# Nanobody design on the TusB surface

The surface covered by the binder combined a helical face with neighbouring strands and loops. It belonged to TusB, a sulfurtransferase complex subunit from Gammaproteobacteria, and the binder was a nanobody (VHH). All structures and outcomes here were computed by a structure prediction model, not measured, and real binding may differ.

Target sequence: MSTLHIINQSPFGSTSLEQCLSVCLDGDSILFTQDGVLVLQNQAALAALKVDYYVLTEDAQARGLEQALSKSEAKAAGYDDFVMLVCSHKNSVTWS

Starting nanobody: QVQLVESGGGLVQPGGSLRLSCAASGFTIGDYWNYWVRQAPGKGPEWLSHMEAGSGTTKYTDSVKGRFTISRDNAKNTLYLQMNSLKPDDTAVYYCVALDTRGPLVAYWGQGTQVTVSS

Co-folded model of the target and the binder:
Amino acid sequence: MSTLHIINQSPFGSTSLEQCLSVCLDGDSILFTQDGVLVLQNQAALAALKVDYYVLTEDAQARGLEQALSKSEAKAAGYDDFVMLVCSHKNSVTWS
Amino acid sequence: QVQLVESGGGLVQPGGSLRLSCAASGFTIGDYWNYWVRQAPGKGPEWLSHMEAGSGTTKYTDSVKGRFTISRDNAKNTLYLQMNSLKPDDTAVYYCVALDTRGPLVAYWGQGTQVTVSS
């Protein structure tokens, strides 16, 4: 049973990612949205990720993180991809 | 008080047509990204089509392209899915989805409407 975890809080100002990782299972994915896209600036947090992760392209663009996203291991996902991403998992949970 | 209510489902013969409606309340349907999703018995949800907020630009999955048409009537605050040339494989519960992209990503789902294609 796969879960899409949606993180909308910065790893610099919230424990949401740490809490999410404590329950993440093999086959789960993480989607970073809003201030969660700041994970691209936190190398320790990125190194801890052991599941597939996505960054919402519109939120990265709004924060000037396009180049950081393109250089990362993250998969890019836009609004046009969002529902397809949700549908490819059995459940979704938002951490905020 | 955001609500989406689907209607228009039913039993139809192969080759037939149905028009699904999705009435929105509590928000303006054209300000959100709008989607149609279906779930067949024993299967995961399948994205069918979307319409972008504002522009109304549409996209379809290959299996429905040319047979299904998404449209929006802003005056009635209603999203539609015109389904033509229906096949037994189209049997599913059909959901409309509205995605609020102007803050935290929040997706609102309707209750679903059953479509059954059988001779």

Residues are numbered sequentially along each chain, not by an antibody scheme. Every replacement was made in the binder, and each candidate was built on the running best and compared with it.

At the outset, the binder's CDR1, CDR2 and framework lay along the target's helical face, from Tyr79 to Cys87. CDR3 touched the same face and extended to the target's Thr33, Gln34 and Leu56.

## The helical face around Tyr79, Phe82 and Val83

The first candidate, L99D, replaced a CDR3 leucine that rested against the target's Phe82. It was a far poorer predicted binder, and the model could not place it on the target with confidence. Aspartate probably removed useful hydrophobic contact while putting a charge where it would be poorly solvated.

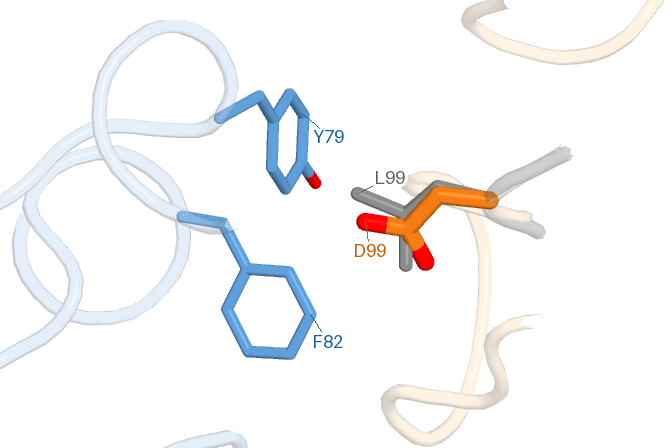
L99D, laid onto the earlier design's pose, near the target's Tyr79 and Phe82; in the close-ups the old side chain is gray, the new one orange and target residues blue. These views use one predicted model apiece and draw its polar contacts as dashes; the text counts only contacts that most of the models share.

Y35D changed a CDR1 tyrosine that hydrogen-bonded to the backbone of the target's Tyr79 and lay against Val83. This candidate underperformed in silico, again without a dependable pose. A short, charged side chain was presumably unable to cover Val83 as the ring had, and the nearby target Asp80 may have repelled it.

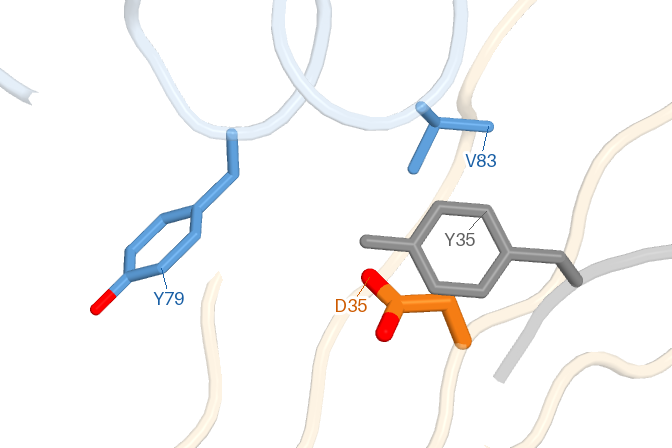
Y35D beside the target's Tyr79 and Val83.

In CDR3, A107L replaced an alanine that only grazed the target's Phe82. The replacement was predicted to boost binding by a large margin, and the candidate became the running best. Leucine reached Phe82, Val83 and Val86, apparently filling hydrophobic space that a methyl group had left open.

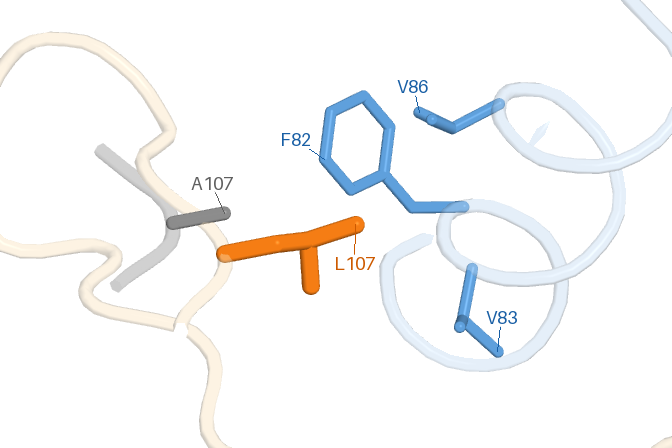
A107L with the target's Phe82, Val83 and Val86.

L99Y returned to the binder's Leu99, which now contacted both Tyr79 and Phe82 of the target. The candidate was far inferior by the score, and no reliable complex emerged. Tyrosine may have been too bulky and rigid for the space, or its hydroxyl may have lacked a partner. Together with the aspartate result, this suggested a site sensitive to both shape and polarity.

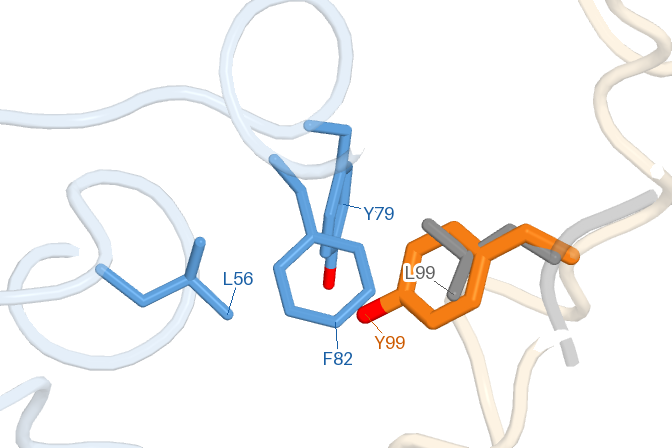
L99Y with the target's Leu56, Tyr79 and Phe82.

Y35F removed just the hydroxyl from the binder's Tyr35, the residue that bonded to the target's Tyr79 backbone and touched Val83. It outperformed the running best in silico and took its place. Phe35 lay against the target's Asp80 and Val83, without the hydrogen bond. Nearby contacts shifted: the binder's Trp47 gained Val83 and Pro104 gained Gln34, while Trp33 lost Asp80, and Leu107 and Trp109 lost Val83. The ring seemed to matter more than the hydrogen bond, perhaps because it could settle more freely without a hydroxyl to satisfy.

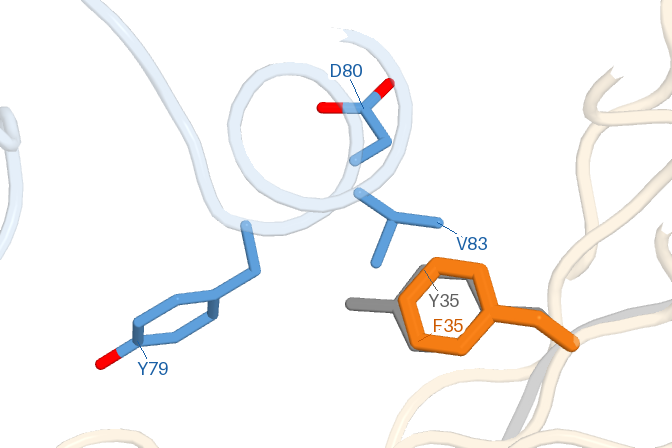
Y35F next to the target's Tyr79, Asp80 and Val83.

## Asp80 and the patch around Gln34

K59N replaced a CDR2 lysine that formed a salt bridge with the target's Asp80. Predicted binding was essentially unchanged, so the running best stayed. Asn59 made no lasting contact with the target, but the binder's Trp47 and His50 both formed hydrogen bonds to Asp80. Phe35 also gained the target's Tyr79, while Trp47 lost Val83. The new hydrogen bonds may have made up for the salt bridge.

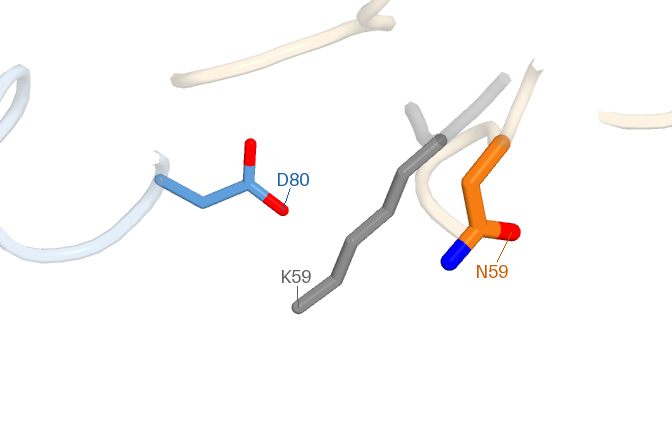
K59N and the target's Asp80.

The next candidate was T57S/K59N/G103L/V106T. Of the original binder residues, Lys59 paired with the target's Asp80, Gly103 brushed Gln34, and Thr57 and Val106 had no consistent target contact. The combination was a better predicted binder, and all four replacements were carried forward in the new running best.

Leu103 lay against the target's Asn8 and Gln34, while Ser57, Asn59 and Thr106 made no stable contact. The rearrangement seen with K59N recurred, including the hydrogen bonds to Asp80, and the binder's Pro104 and Leu105 lost their packing against Gln34 and Leu56, respectively. The added surface at position 103 was a plausible contributor, but this candidate could not assign credit, and K59N alone had been neutral.

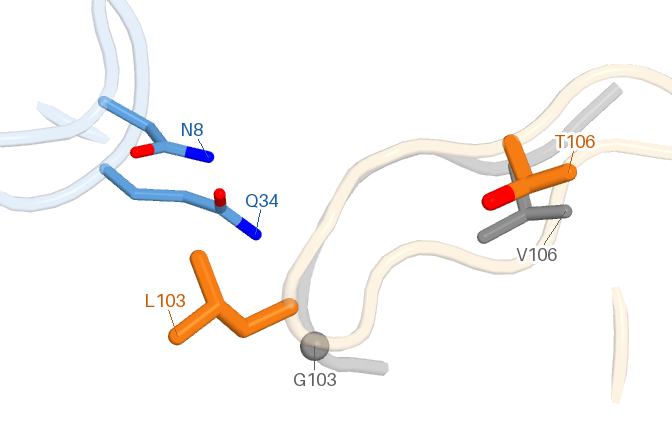
G103L and V106T, with the target's Asn8 and Gln34.

## CDR1 and CDR3 across the hydrophobic surface

F35Y/L99Y/T101I/L105I altered four binder residues in contact with the target. Phe35 touched Tyr79, Asp80 and Val83; Leu99 touched Tyr79 and Phe82; Thr101 touched Tyr79; and Leu105 touched Thr33 and Phe82. The set was predicted to diminish binding severely, and its placement was uncertain. L99Y had been very damaging alone and F35Y undid an earlier gain, so little could be concluded about the two isoleucines.

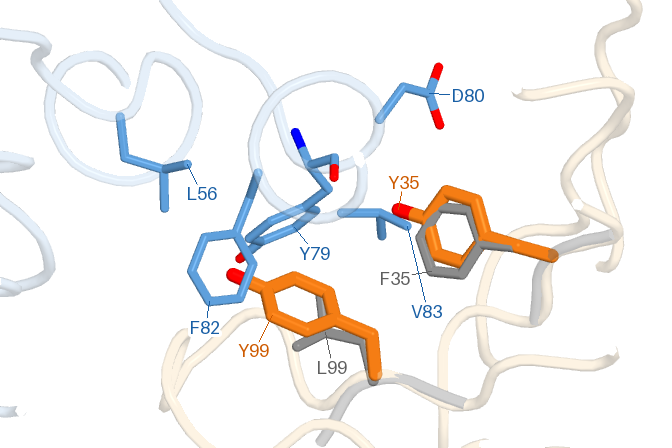
F35Y and L99Y, laid onto the earlier design's pose, with the target's Leu56, Tyr79, Asp80, Phe82 and Val83.

In F35I/R102S/L103H/L107M, the binder's Phe35 was changed again, along with Arg102, whose backbone bonded to the target's Gln34. The other two sites were Leu103, against Asn8 and Gln34, and Leu107, against Phe82, Val83 and Val86. This candidate was inferior by the score.

Met107 preserved the leucine's contacts, but Ile35 kept only Val83 and Ser102 lost hold of the target. His103 touched Gln34 and hydrogen-bonded to the target's Asp59, giving up Asn8. Other contacts appeared along the helix, including one from the binder's Trp33 to Asp80, while Leu105 left Thr33. Reduced coverage at position 35 may have contributed, though no replacement was isolated.

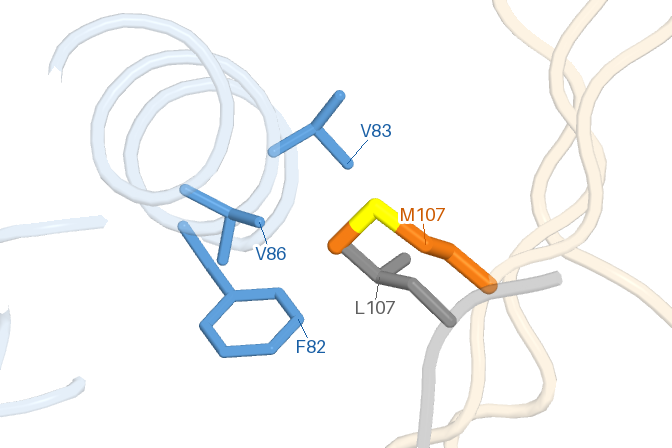
L107M with the target's Phe82, Val83 and Val86.

L105R put arginine in place of the CDR3 leucine that spanned the target's Thr33 and Phe82. It underperformed badly in silico. Arg105 instead lay against the target's Leu56 and Tyr79 and formed a salt bridge with its Asp59. The binder's Pro45 gained Ser88, but Arg102 lost its bond to Gln34, Leu103 lost Asn8 and Leu107 lost Phe82. The salt bridge apparently could not repay the loss of hydrophobic packing and the disturbance along the loop.

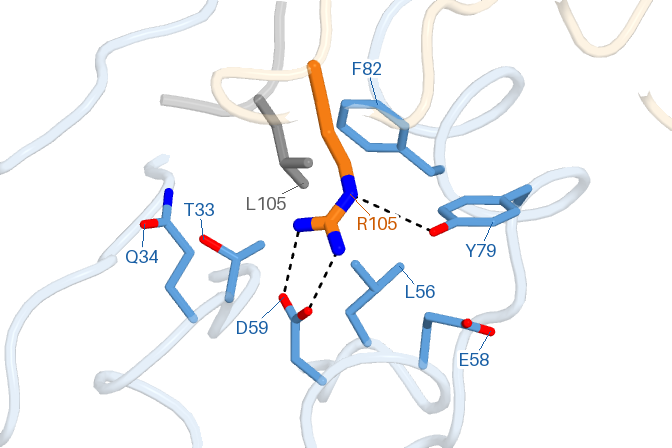
L105R among the target's Thr33, Gln34, Leu56, Glu58, Asp59, Tyr79 and Phe82.

T106V restored the starting valine at a CDR3 position where threonine had no persistent target contact. The result was a much poorer predicted binder. Val106 did not engage the target either, and the only contact lost was between the binder's Leu103 and the target's Asn8. The contacts did not explain so large an effect. Threonine's hydroxyl may have helped to shape the loop, and the result suggested that V106T had mattered in the earlier combination.

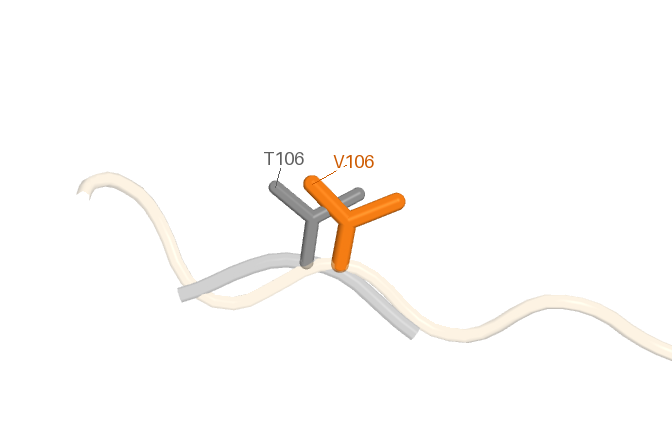
T106V, with no target residue close enough to be drawn.

F35Y/L103G/L105P/T106V combined three returns to starting residues with a proline in CDR3. Beforehand, the binder's Phe35 covered the target's Tyr79, Asp80 and Val83, Leu103 met Asn8 and Gln34, Leu105 met Thr33 and Phe82, and Thr106 had no regular partner. By the score, the candidate was greatly inferior.

Tyr35 hydrogen-bonded to Asp80 and still touched Val83, but the binder's Trp47 lost Asp80. Pro105 kept only Phe82, Gly103 and Val106 made no stable contact, and Arg102 lost its bond to Gln34. CDR3 seemed to have loosened its hold, although T106V, so costly alone, might have accounted for much of the decline.

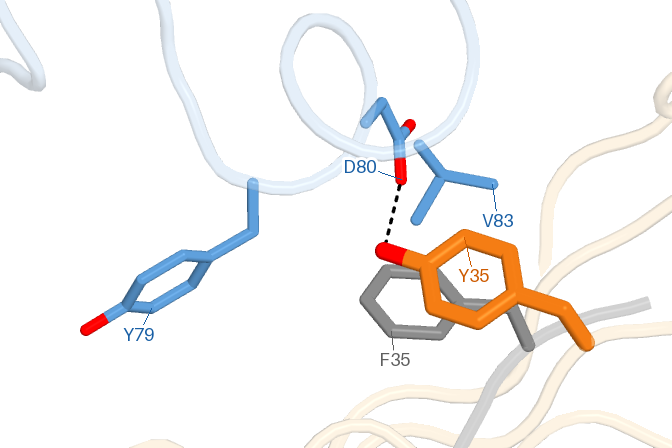
F35Y with the target's Tyr79, Asp80 and Val83.

L107W enlarged the binder leucine seated against the target's Phe82, Val83 and Val86. Binding was predicted to diminish sharply, and the model found no convincing arrangement of the complex. The space that accommodated leucine better than alanine was probably too small for a rigid indole.

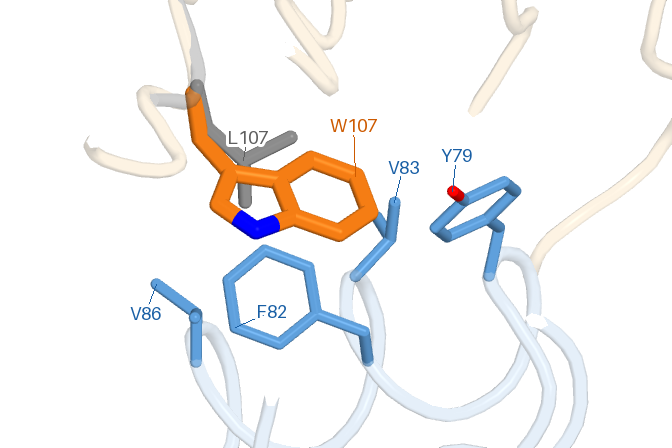
L107W, laid onto the earlier design's pose, with the target's Tyr79, Phe82, Val83 and Val86.

## The CDR3 tip and its flanks

T101D/R102Q/L103Y/P104R rewrote the tip of the loop. There the binder's Thr101 touched the target's Tyr79, Arg102 bonded through its backbone to Gln34, Leu103 lay against Asn8 and Gln34, and Pro104 skimmed Asn8, Gln34 and Thr94. The candidate underperformed the running best in silico.

Asp101 kept contact with Tyr79 and added a hydrogen bond to it. The backbone bond to Gln34 passed from position 102 to Tyr103, which did not retain Asn8, and Arg104 only grazed the target's Ser96. The binder's Leu105 traded Thr33 for Leu56 and Tyr79. These shifts suggested a less favorable loop position, without identifying which replacement caused it.

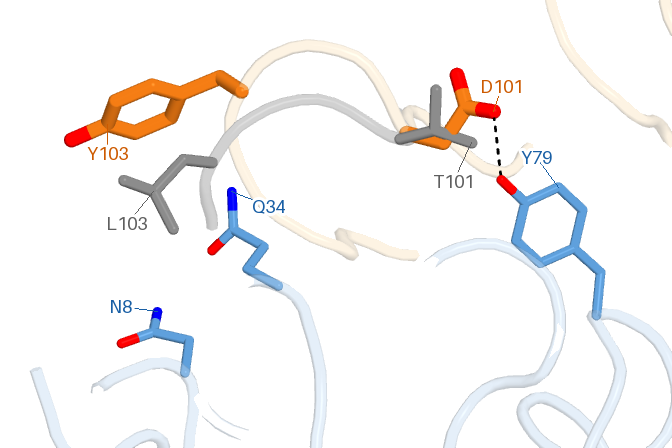
T101D and L103Y with the target's Asn8, Gln34 and Tyr79.

L99F/T101F/L105V/L107R changed the CDR3 residues around the target's Tyr79 and Phe82. Leu99 had touched both, Thr101 had touched Tyr79, Leu105 had spanned Thr33 and Phe82, and Leu107 had covered Phe82, Val83 and Val86. This was a far poorer predicted binder.

The nanobody shifted on the target, with Phe99 meeting Phe82, Val83 and Val86, and Phe101 meeting Tyr79, Phe82 and Val83. Val105 kept only Phe82, and Arg107 touched Val86 and bonded to its backbone. The binder's Phe35 lost Tyr79 and Asp80, and Pro45 lost Cys87. Added bulk and a new charge may together have displaced the binder from its earlier fit.

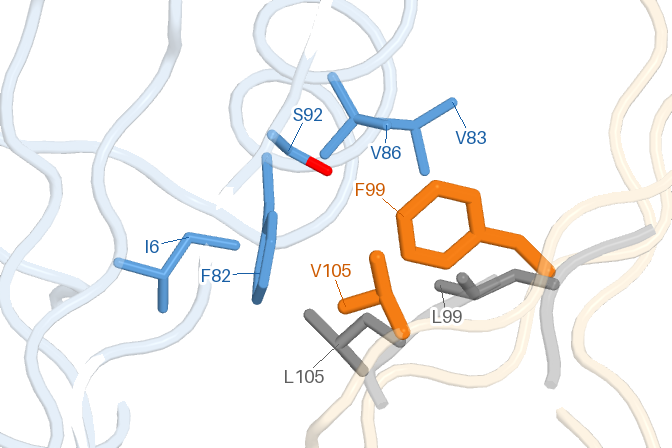
L105V and L99F, with the old binder laid onto the new pose, near the target's Ile6, Phe82, Val83, Val86 and Ser92.

P104I replaced the CDR3 proline that made only glancing contact with the target's Asn8, Gln34 and Thr94. It was predicted to diminish binding. Ile104 merely brushed Gln34. The binder's Leu103 took over the backbone bond to Gln34 from Arg102 but lost its packing against Asn8 and Gln34, while Leu105 gained Tyr79. Proline probably served by restraining the backbone so that its neighbours were well placed.

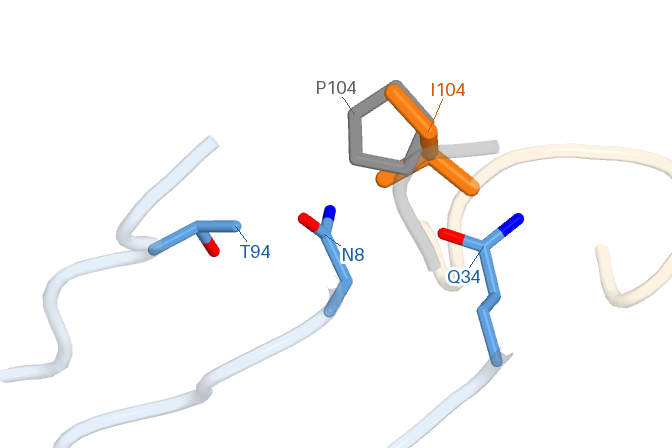
P104I near the target's Asn8, Gln34 and Thr94.

L103W introduced a large ring where the binder's leucine lay against the target's Asn8 and Gln34. The candidate was about level by the score and was not carried forward. Trp103 kept both contacts and also reached the target's Ser96. This edge of the interface seemed open enough to accept bulk without rewarding it.

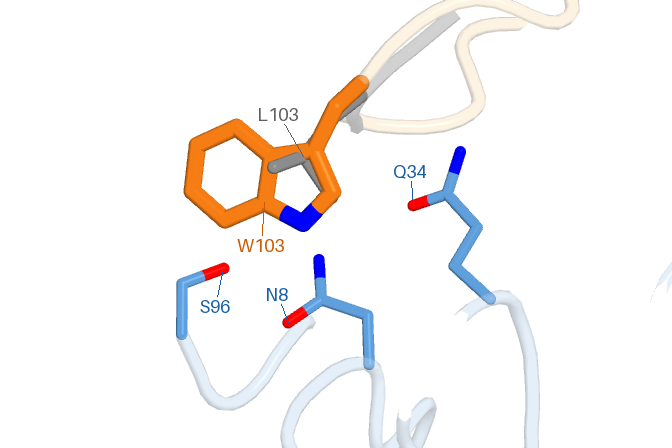
L103W with the target's Asn8, Gln34 and Ser96.

R102T changed the binder arginine whose backbone hydrogen-bonded to the target's Gln34. It performed much like the running best in silico, and arginine was retained. Thr102 made the same bond, consistent with a contact that depended on main-chain position and did not need the arginine side chain.

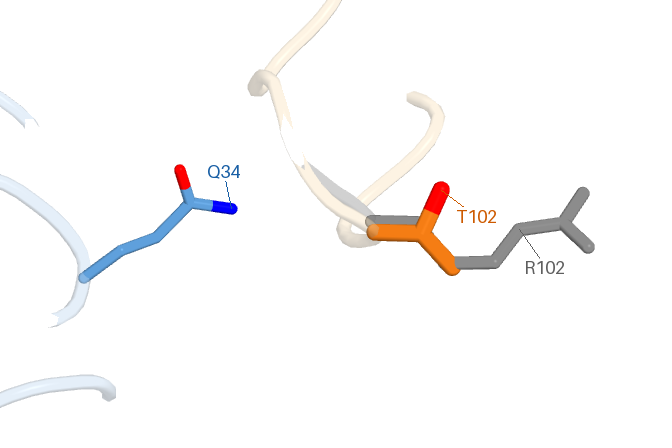
R102T and the target's Gln34.

## The interface as a whole

The best design overall carried Y35F/T57S/K59N/G103L/V106T/A107L. It was a far better predicted binder than the starting nanobody, and its interface was modelled with confidence.

Final nanobody: QVQLVESGGGLVQPGGSLRLSCAASGFTIGDYWNFWVRQAPGKGPEWLSHMEAGSGSTNYTDSVKGRFTISRDNAKNTLYLQMNSLKPDDTAVYYCVALDTRLPLTLYWGQGTQVTVSS

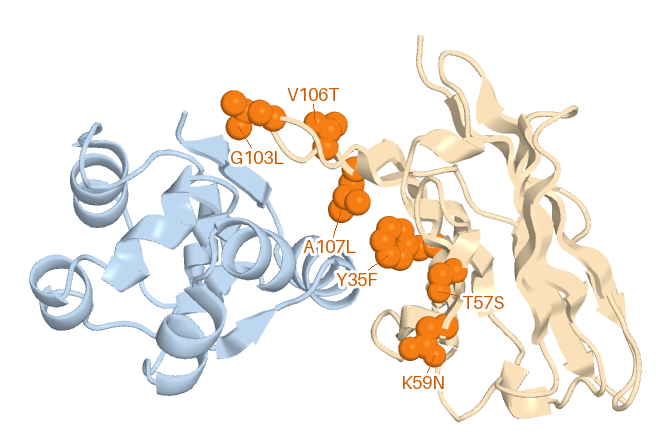
The whole final complex, with the target in pale blue, the binder in pale orange and the side chains that differ from the start as orange spheres.

The predictions favored closely fitted, nonpolar coverage of the target's Tyr79, Phe82, Val83 and Val86. In the binder, that meant phenylalanine at 35 and leucine at 99, 105 and 107. Trp33 and Thr101 added contact with Tyr79, and the framework residues Pro45, Trp47 and Trp109 extended the coverage to Met84 and Cys87. The target's Asp80 was served about equally well by hydrogen bonds from Trp47 and His50 as by a salt bridge from Lys59.

Toward the target's Asn8 and Gln34, the predictions favored preserving the binder's Pro104 and Thr106, probably for the sake of loop shape. Position 103 accepted leucine or tryptophan, and position 102 accepted arginine or threonine, with the backbone bond to Gln34 intact.

The replacements to avoid, by these predictions, were charges in the hydrophobic centre (Asp35, Asp99, Arg105), large rings in its tighter spaces (Tyr99, Trp107), and the loop changes P104I and T106V. Predicted binding did not benefit from extra hydrogen bonds or salt bridges in candidates that gave up hydrophobic packing.